Target, a sulfotransferase family protein from Rhodobacterales: MLDESPRICCIGFQKTGTTSLAEALERLGYAVTNINRDVDAALSTPTDDPQAVADRIAIEALKSHHVIQDSPAAFVFQALDRAYPGSKFILTYRPVDKWLKSYEKFFPDENNALRRWMYGVDRFSGNEARYRQVYESQNAAIRSYFADRPQDFMEMDLSGGAGWYDLVNFLGPDLLPRFPHANIGGSKRQTRQYGTGSKTLARRLLKRLAD
Starting design, a minibinder of 72 residues: MTEEERERAKKLFREVLQEFVDNVEPVNATKDEILNILADLLKAFVKKNPHLDDSLEALDDIMRVRRQLIGQ

Here is the predicted structure of the unmutated complex.
């Protein structure tokens, strides 16, 4: 059981680079989980409030894991934000037309309780307009929710190498979590100050890498 | 990047990390400074070297140096 420390919530839809992001975070030493199968199983039994079921499963999963990723994380982010204050949220995305083509290629006829809840239709085939609407509206809702919180939220496109630079920059001091910085203090968004010798050393080393 | 260029970049990164290790004590770097410099070095490597596997290898190198310098 982990304490109430902040979490990393990967809230992009399937087919937006979630596998690559999960692999990177596992290599960083995080315990990564997804709740896809657990929510699907729970919603296969009729329920009055599927949102509450999904929220509860997500909150429970993060009691033992640092990172949640994959569907339906895009639909439970508000519950996670409330349950785990200070958490970081990563929206992986791609242009909707590319997302739709990828989804059609891999899951055109997939029909389970989870997808029916997320999209409100049985399957992708014959329902592209509904999938487009859900993808665009949910991503817009996520962006709106985090609009004034750039330290807690980033968007990333893993199709280019620049995404990894943005991830490293966003995680900052949290990038090195295997040996926690718990009592270092001031490790958050504060401007880092170096003593003169350390500043000179850092500048020299960074110049070697830049050239 | 060619495989040769990628290997040279990773070798350079390890050399830079060794120079950091050799100079931490002379400049009396604090734990916070050590952690921030290591993060900055990784950011600089990743910026120029976009291949995921190379970035993860660089991260492994960073974590080894962190353990060496601060026991974590």

The structures and the changes in binding described here are all computed, and none has been measured.

### Design 1: E33N + R66S + R67A

Under the E33N + R66S + R67A variant, interaction with the target is predicted to be strongly disfavoured, so the starting design remains the baseline. In the baseline, the binder's E33, on helix 2, lies against the target's Y194 and S198 and hydrogen-bonds to S198 and to the backbone of G195. On helix 3, R66 covers the target's F179, while R67 has no lasting contact. With the replacements the model finds no placement it trusts, so no new contacts can be read. One plausible factor is that N33 lacks the charge and length of glutamate, but the three changes cannot be separated.

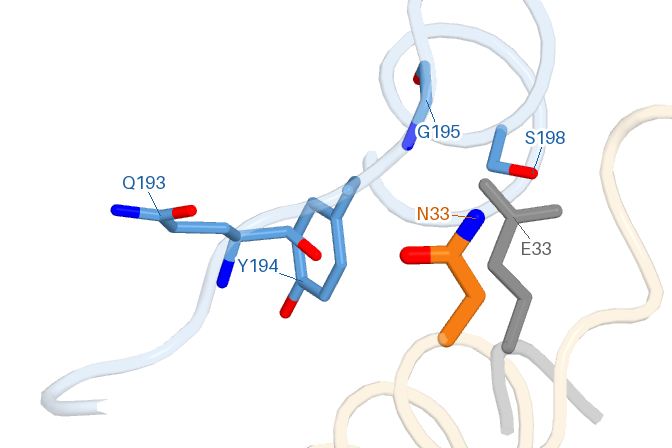
Close-up of E33N, with the old side chain in gray, the new one in orange and the target's Q193, Y194, G195 and S198 in blue. Here and below, any dashes link polar atoms that lie close in one sampled model; the text follows the consensus of the predictions, so the two can differ.

### Design 2: E15R + E33P + R66Y

From what the model says, E15R + E33P + R66Y likely diminishes binding, and by a wide margin; the baseline stays as it is. Before the change, E15 on the binder's helix 1 forms a salt bridge with the target's R208, E33 holds its contacts with Y194, G195 and S198, and R66 lies against F179. Afterwards the binder has no reliable position on the target. E15R probably contributes, since it sets a positive charge where the baseline pairs a negative one with R208. Its share of the loss remains unknown.

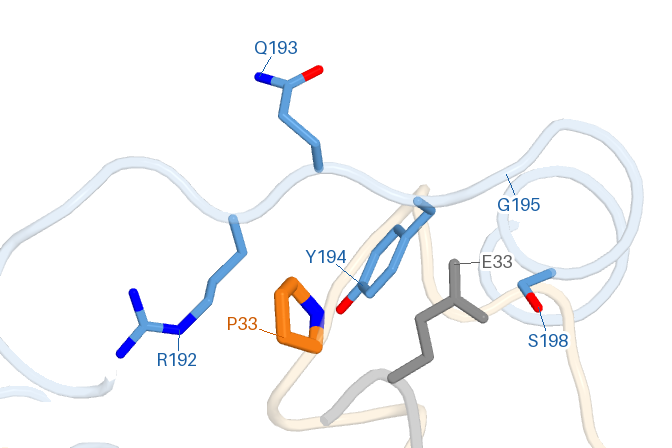
Close-up of E33P, laid onto the earlier design's pose, with the target's R192, Q193, Y194, G195 and S198.

### Design 3: V27L + L41M + R66L

For V27L + L41M + R66L, the predicted call is that the design reduces binding, a plain loss, and the baseline is kept. V27, at the end of helix 1, rests on the target's G197. L41, on helix 2, sits among the target's L205, L206 and L209, and R66 again covers F179. The model commits to no placement for the new side chains. Two of the three replacements exchange one hydrophobic residue for another, and the available contacts do not explain the result.

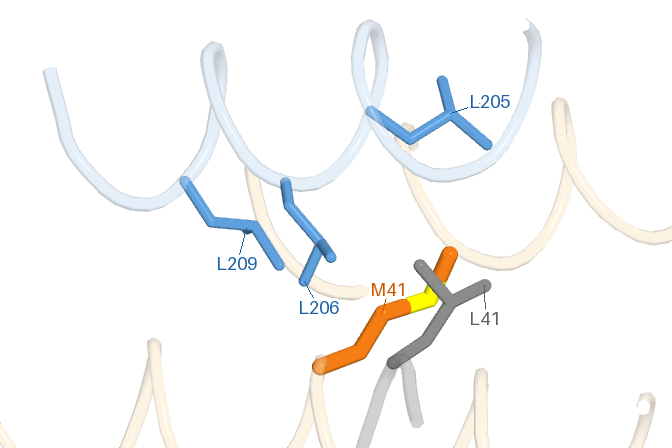
Close-up of L41M, with the target's L205, L206 and L209.

### Design 4: K31R + L52K + L59I

Relative to the baseline, K31R + L52K + L59I is predicted to strengthen the association with the target, and it becomes the new baseline. On helix 2, K31 has no lasting contact, whereas R31 hydrogen-bonds to the backbone of the target's F179. On helix 3, L52 lies against W164; K52 keeps that contact and adds a hydrogen bond to S20. I59 covers R27 and L28 just as L59 does. Elsewhere, M63 gains contact with L28, while I37 and D40 lose theirs with Y194. The new polar contacts may outweigh those losses, though the replacements are not tested singly.

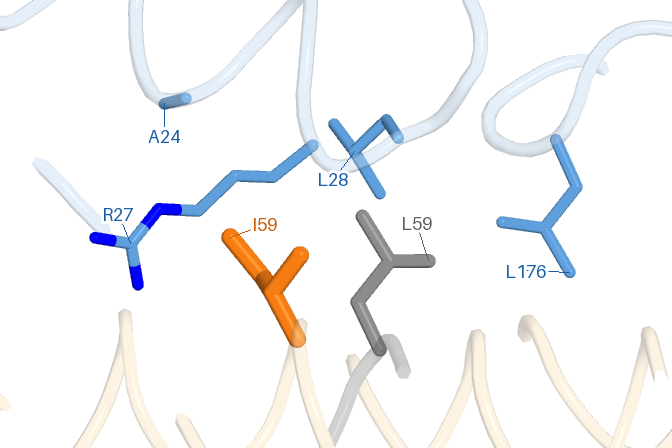
Close-up of L59I, with the target's A24, R27, L28 and L176.

### Design 5: E19W + A29V + Q72L

Once E19W + A29V + Q72L is made, the interaction with the target is predicted to be undermined, and the baseline does not change. E19, on the binder's helix 1, bridges the target's R204 and R208 and also touches L205. W19 spreads over L201, R204, L205 and R208 but forms no salt bridge. In the loop after helix 1, V29 gains contact with S198, and L72 keeps the contact of Q72 with F179. E15 loses its salt bridge with R208, and N23 its contact with L201. The likeliest reason is the loss of negative charge beside two arginines, although three changes are made together.

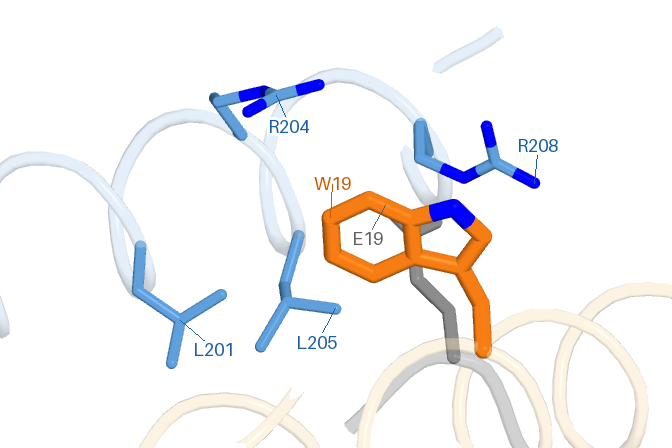
Close-up of E19W, with the target's L201, R204, L205 and R208.

### Design 6: V24A + D32E + I62V

V24A + D32E + I62V probably improves binding, according to the model, and the design is carried forward as the baseline. On helix 2, D32 only grazes the target's R178 and R189, while E32 forms a salt bridge with R178. On helix 1, A24 does little more than brush L201, where V24 has no lasting contact. V62, on helix 3, still rests on L176 as I62 does. I37 and D40 regain contact with Y194, D40 through a hydrogen bond, and L38 now meets L176. The new pairing of opposite charges may help, but the gain belongs to the set.

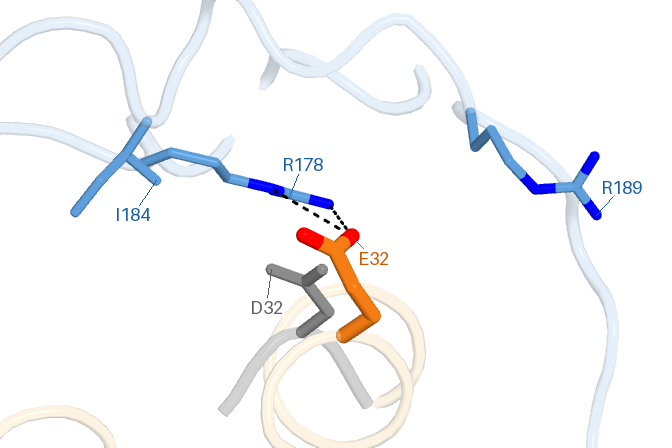
Close-up of D32E, with the target's R178, I184 and R189.

### Design 7: E19H

Under the E19H variant, interaction with the target is predicted to be essentially unaffected, so the baseline is retained. E19 bridges the target's R204 and R208 and touches L205. H19 still touches L205 and hydrogen-bonds to R208, but both salt bridges are gone. Elsewhere on helix 2, A39 comes against L176 and A44 against L209. Histidine is polar, and its remaining link to R208 may cover part of what the glutamate supplies.

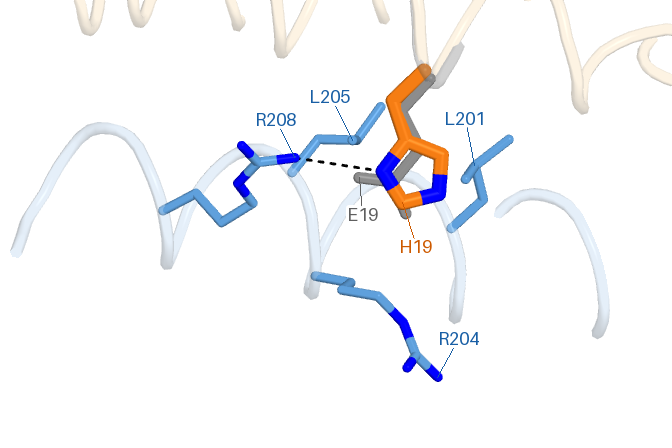
Close-up of E19H, with the target's L201, R204, L205 and R208.

### Design 8: P26E + N36D + H51N

From what the model says, P26E + N36D + H51N likely has almost no effect on binding, and the baseline stands. Positions 26 and 51 have no lasting contact with the target before or after. On helix 2, N36 hydrogen-bonds to the target's R178 and lies against Y194; D36 keeps the contact with Y194 and forms salt bridges with R178 and R192. A39 and A44 again gain contact with L176 and L209. Since E32 already pairs with R178 in the baseline, a second acid there may add little.

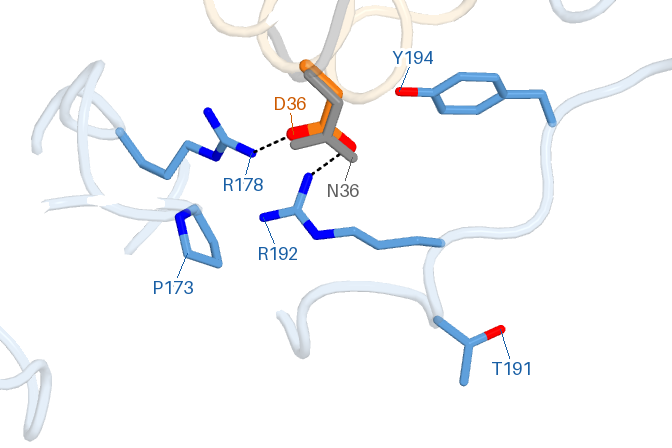
Close-up of N36D, with the target's P173, R178, T191, R192 and Y194.

### Design 9: L41P + A44D + I59E

For L41P + A44D + I59E, the predicted call is that the design greatly reduces binding, and the baseline is unchanged. L41 and A44 are on helix 2, L41 nestled among the target's L205, L206 and L209, and A44 lightly touching the last two. I59, on helix 3, covers R27 and L28. The model gives no dependable placement for the altered binder. Proline fits poorly within a helix, so L41P is a plausible contributor, but no variant here isolates it from the two added acids.

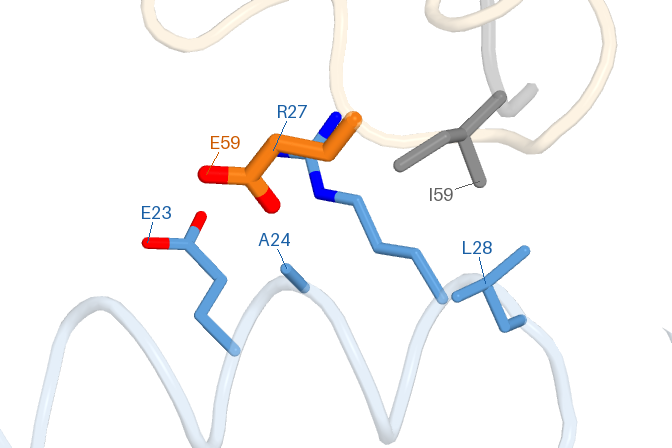
Close-up of I59E, laid onto the earlier design's pose, with the target's E23, A24, R27 and L28.

### Design 10: E33F + F45K + P50S

Relative to the baseline, E33F + F45K + P50S is predicted to weaken the association with the target severely, and it is not carried forward. E33 makes its hydrogen bonds to S198 and the backbone of G195 and rests on Y194. F45, also on helix 2, just reaches L209, and P50, in the following loop, lightly meets G161, A162 and W164. With all three replaced, the model cannot settle the binder on its site. A phenylalanine side chain cannot make the hydrogen bonds of E33, which may account for some of the loss.

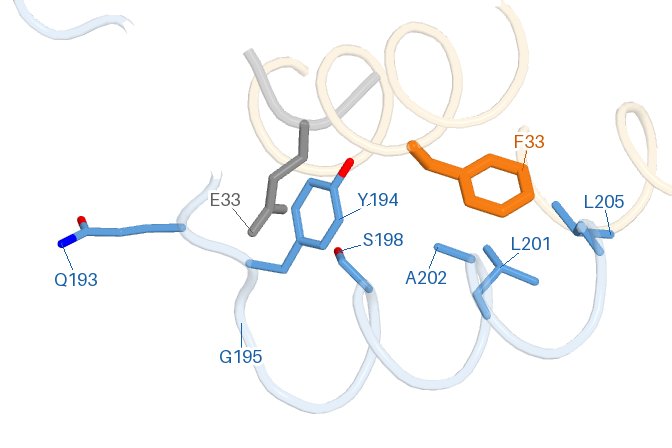
Close-up of E33F, laid onto the earlier design's pose, with the target's Q193, Y194, G195, S198, L201, A202 and L205.

### Design 11: S55T

Once S55T is made, the interaction with the target is predicted to be strengthened, and this design becomes the baseline. S55, on the binder's helix 3, only skims the target's W164, whereas T55 rests firmly against it. On helix 2, A39 also gains contact with L176. Threonine carries one more methyl group than serine, and that small nonpolar addition probably suits the face of a tryptophan. As the only replacement, S55T accounts for the predicted gain.

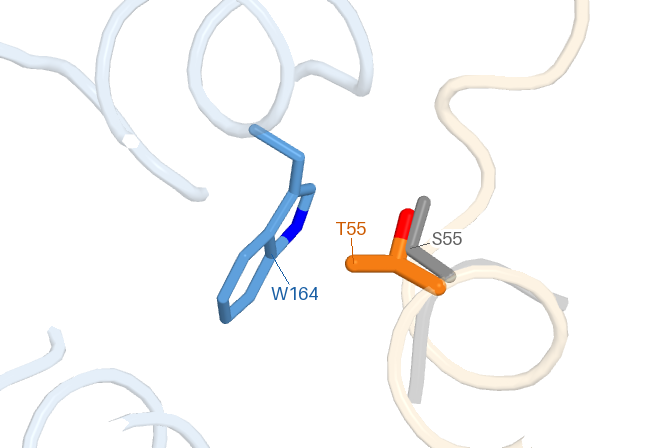
Close-up of S55T, with the target's W164.

### Design 12: M63P

M63P probably impairs binding, and the predicted loss is large, so the baseline is kept. Both M63 and P63, on helix 3, lie against the target's L28, which means the direct contact survives. The losses appear elsewhere: V46 leaves V168, K52 no longer hydrogen-bonds to S20, and L56 leaves A24. Only L12 gains, against R208. Proline tends to disrupt a helix, which may explain why contacts suffer away from the replaced residue.

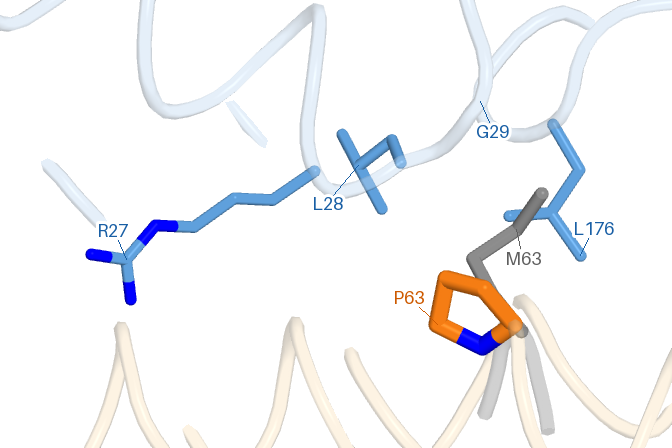
Close-up of M63P, with the target's R27, L28, G29 and L176.

### Design 13: D60W

Under the D60W variant, interaction with the target is predicted to be strongly disfavoured, and the baseline remains in place. D60, on helix 3, touches the target's R27 and forms a salt bridge with it. W60 still covers R27 but cannot form the bridge. The whole binder also shifts, and helix 2 loses its hold on R178: the salt bridge of E32, the contact of L35 and the hydrogen bond of N36. Exchanging a small acid for a bulky neutral ring beside an arginine is the probable cause.

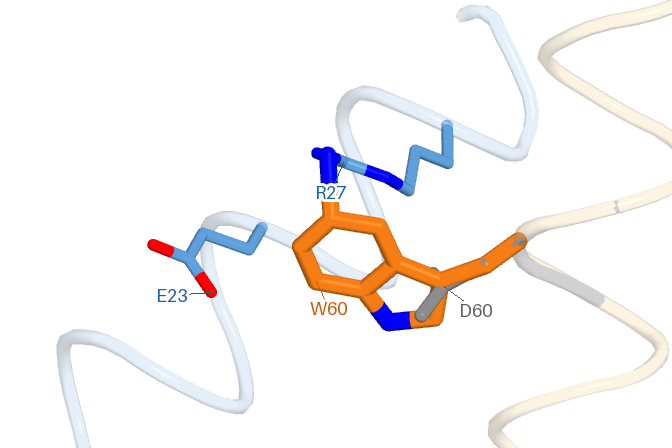
Close-up of D60W, with the old binder laid onto the new pose and the target's E23 and R27.

### Design 14: E32D + P50K + M63R

From what the model says, E32D + P50K + M63R likely diminishes binding by a large amount, leaving the baseline as it was. D32 merely brushes the target's R178, which E32 bridges. K50, in the loop, extends the contact of P50 with G161 to A162 and Y165. On helix 3, R63 exchanges L28 for R27, and R66 moves its hydrogen bond from the backbone of P177 to that of L28. R63 places one positive charge against another, a likely weakness, but the effects of the three replacements are not resolved.

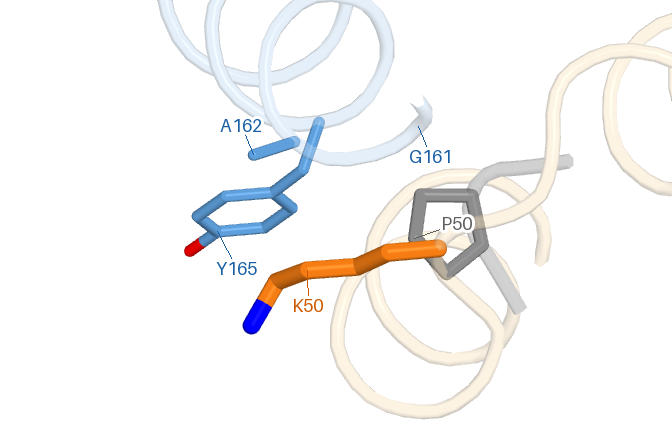
Close-up of P50K, with the target's G161, A162 and Y165.

### Design 15: L38M + L42H + K48R

For L38M + L42H + K48R, the predicted call is that the design greatly reduces binding, and the baseline persists. All three residues are on helix 2. L38 loses its contact with the target's L176, and H42 moves from L175 to W164 and Y165. R48 keeps a hydrogen bond to the backbone of A210 but not to that of L209. The binder shifts, E32 loses its bridge to R178, and L35 leaves L176 and R178. The reduced nonpolar contact with L175 and L176 may matter, with no single replacement identifiable as the cause.

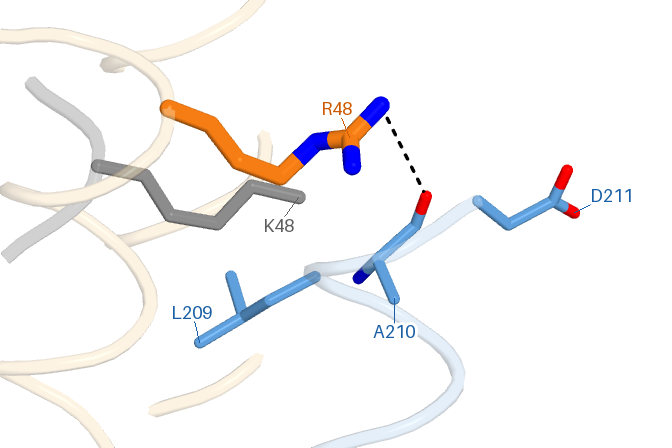
Close-up of K48R, with the target's L209, A210 and D211.

### Design 16: E32D

Relative to the baseline, E32D is predicted to leave the association with the target about the same, and the baseline is not replaced. E32 and D32 both form a salt bridge with the target's R178 from helix 2. The two residues carry the same charge and differ by one methylene group, so retention of the bridge plausibly explains the small effect. The large loss seen with E32D + P50K + M63R is therefore hard to assign to E32D alone.

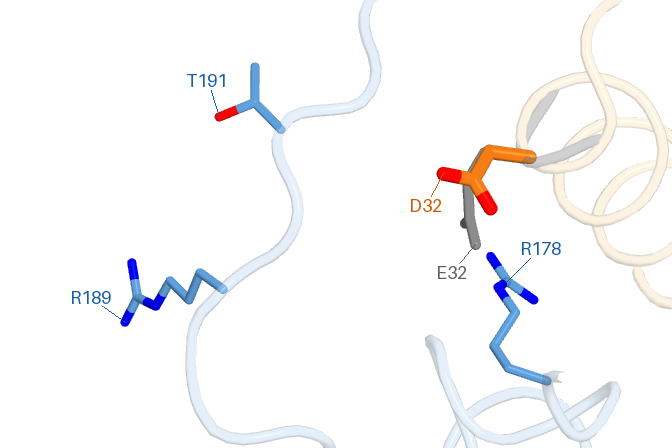
Close-up of E32D, with the target's R178, R189 and T191.

### Design 17: E32T + L42I + K47W

Once E32T + L42I + K47W is made, the interaction with the target is predicted to be badly undermined, and the baseline holds. On helix 2, T32 just grazes the target's R178, where E32 forms a salt bridge. I42 has only a slight contact with L175, and K43 loses its own contact there. W47 rests on Y165, as K47 does. Threonine has no charge to pair with an arginine, which is a likely part of the loss, though the other two replacements may share in it.

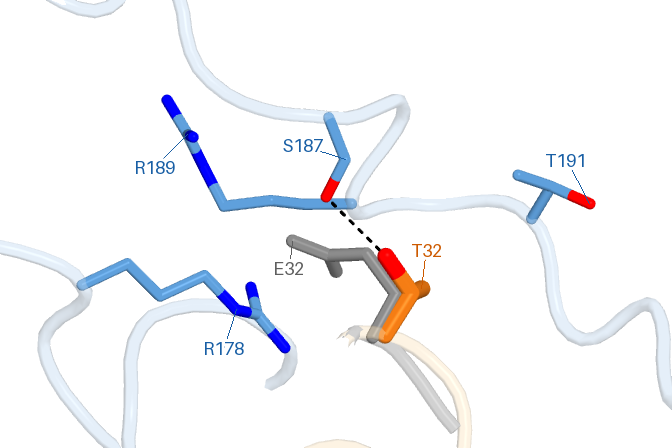
Close-up of E32T, with the target's R178, S187, R189 and T191.

### Design 18: N23H + A39Y + K52R

N23H + A39Y + K52R probably makes little difference to binding, by the model's estimate, and the baseline stays. H23, on helix 1, keeps the contact with the target's L201. On helix 2, Y39 adds V168, G172 and P173 to the L175 and L176 already touched by A39, and hydrogen-bonds to the backbone of V168. On helix 3, R52 retains S20 and W164 and gains a salt bridge with E23. K43 reaches Y165, but L42 and K43 lose L175, and V46 loses V168. These losses may offset the gains.

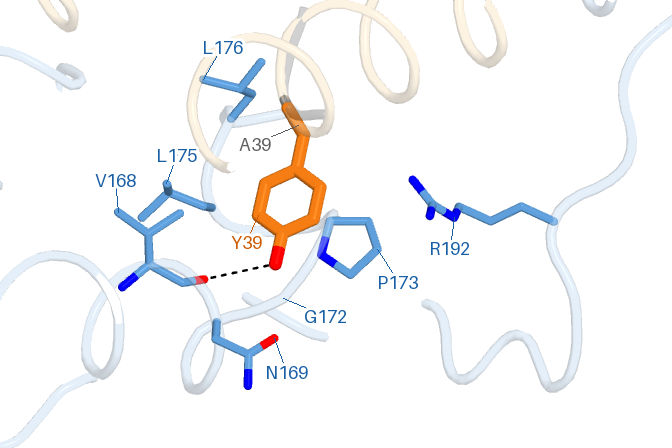
Close-up of A39Y, with the target's V168, N169, G172, P173, L175, L176 and R192.

### The best design and what the target favours

The best design carries V24A + K31R + D32E + L52K + S55T + L59I + I62V and is predicted to bind far better than the starting design: MTEEERERAKKLFREVLQEFVDNAEPVNATREEILNILADLLKAFVKKNPHKDDTLEAIDDVMRVRRQLIGQ

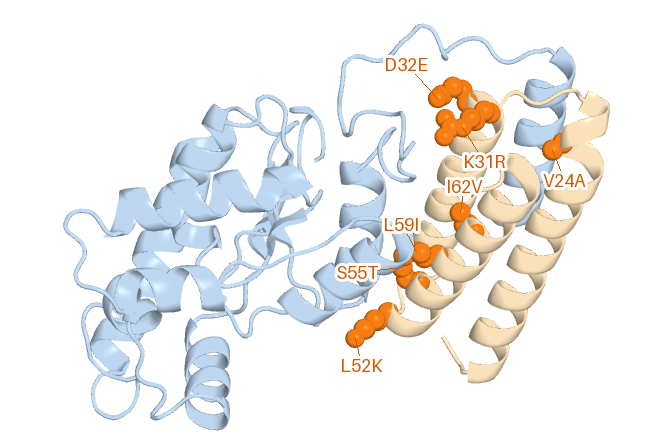
The whole final complex, with the target in pale blue, the binder in pale orange and the side chains that differ from the start as orange spheres.

The predictions favour a binder that matches the target's arginines with acids and its leucine-rich surfaces with nonpolar side chains. The clearest single case is D60, which pairs with R27 and should not become tryptophan. Position 32 wants an acid for R178, and aspartate and glutamate serve about equally. E15 and E19 face R204 and R208; histidine is tolerated at 19, while E15R and E19W appear only in weaker sets.

E33 is best kept for its contacts with Y194, G195 and S198. Every set that replaces it fares far worse, although it is never tested alone. R66 likewise appears only in losing sets.

Along helix 2, L38, L41 and L42 meet leucines and are best left as leucine, with the same caution about combined changes. Position 39 accepts alanine or tyrosine. On helix 3, T55 suits W164, and position 52 accepts lysine or arginine, both reaching S20 and W164. Position 59 favours a nonpolar side chain over R27 and L28. M63 should not become proline, and the losing set with M63R also advises against a positive charge near R27.

More contacts do not guarantee a better prediction. A replacement serves this target best when it adds a suitable partner without disturbing the helices or the contacts already in place.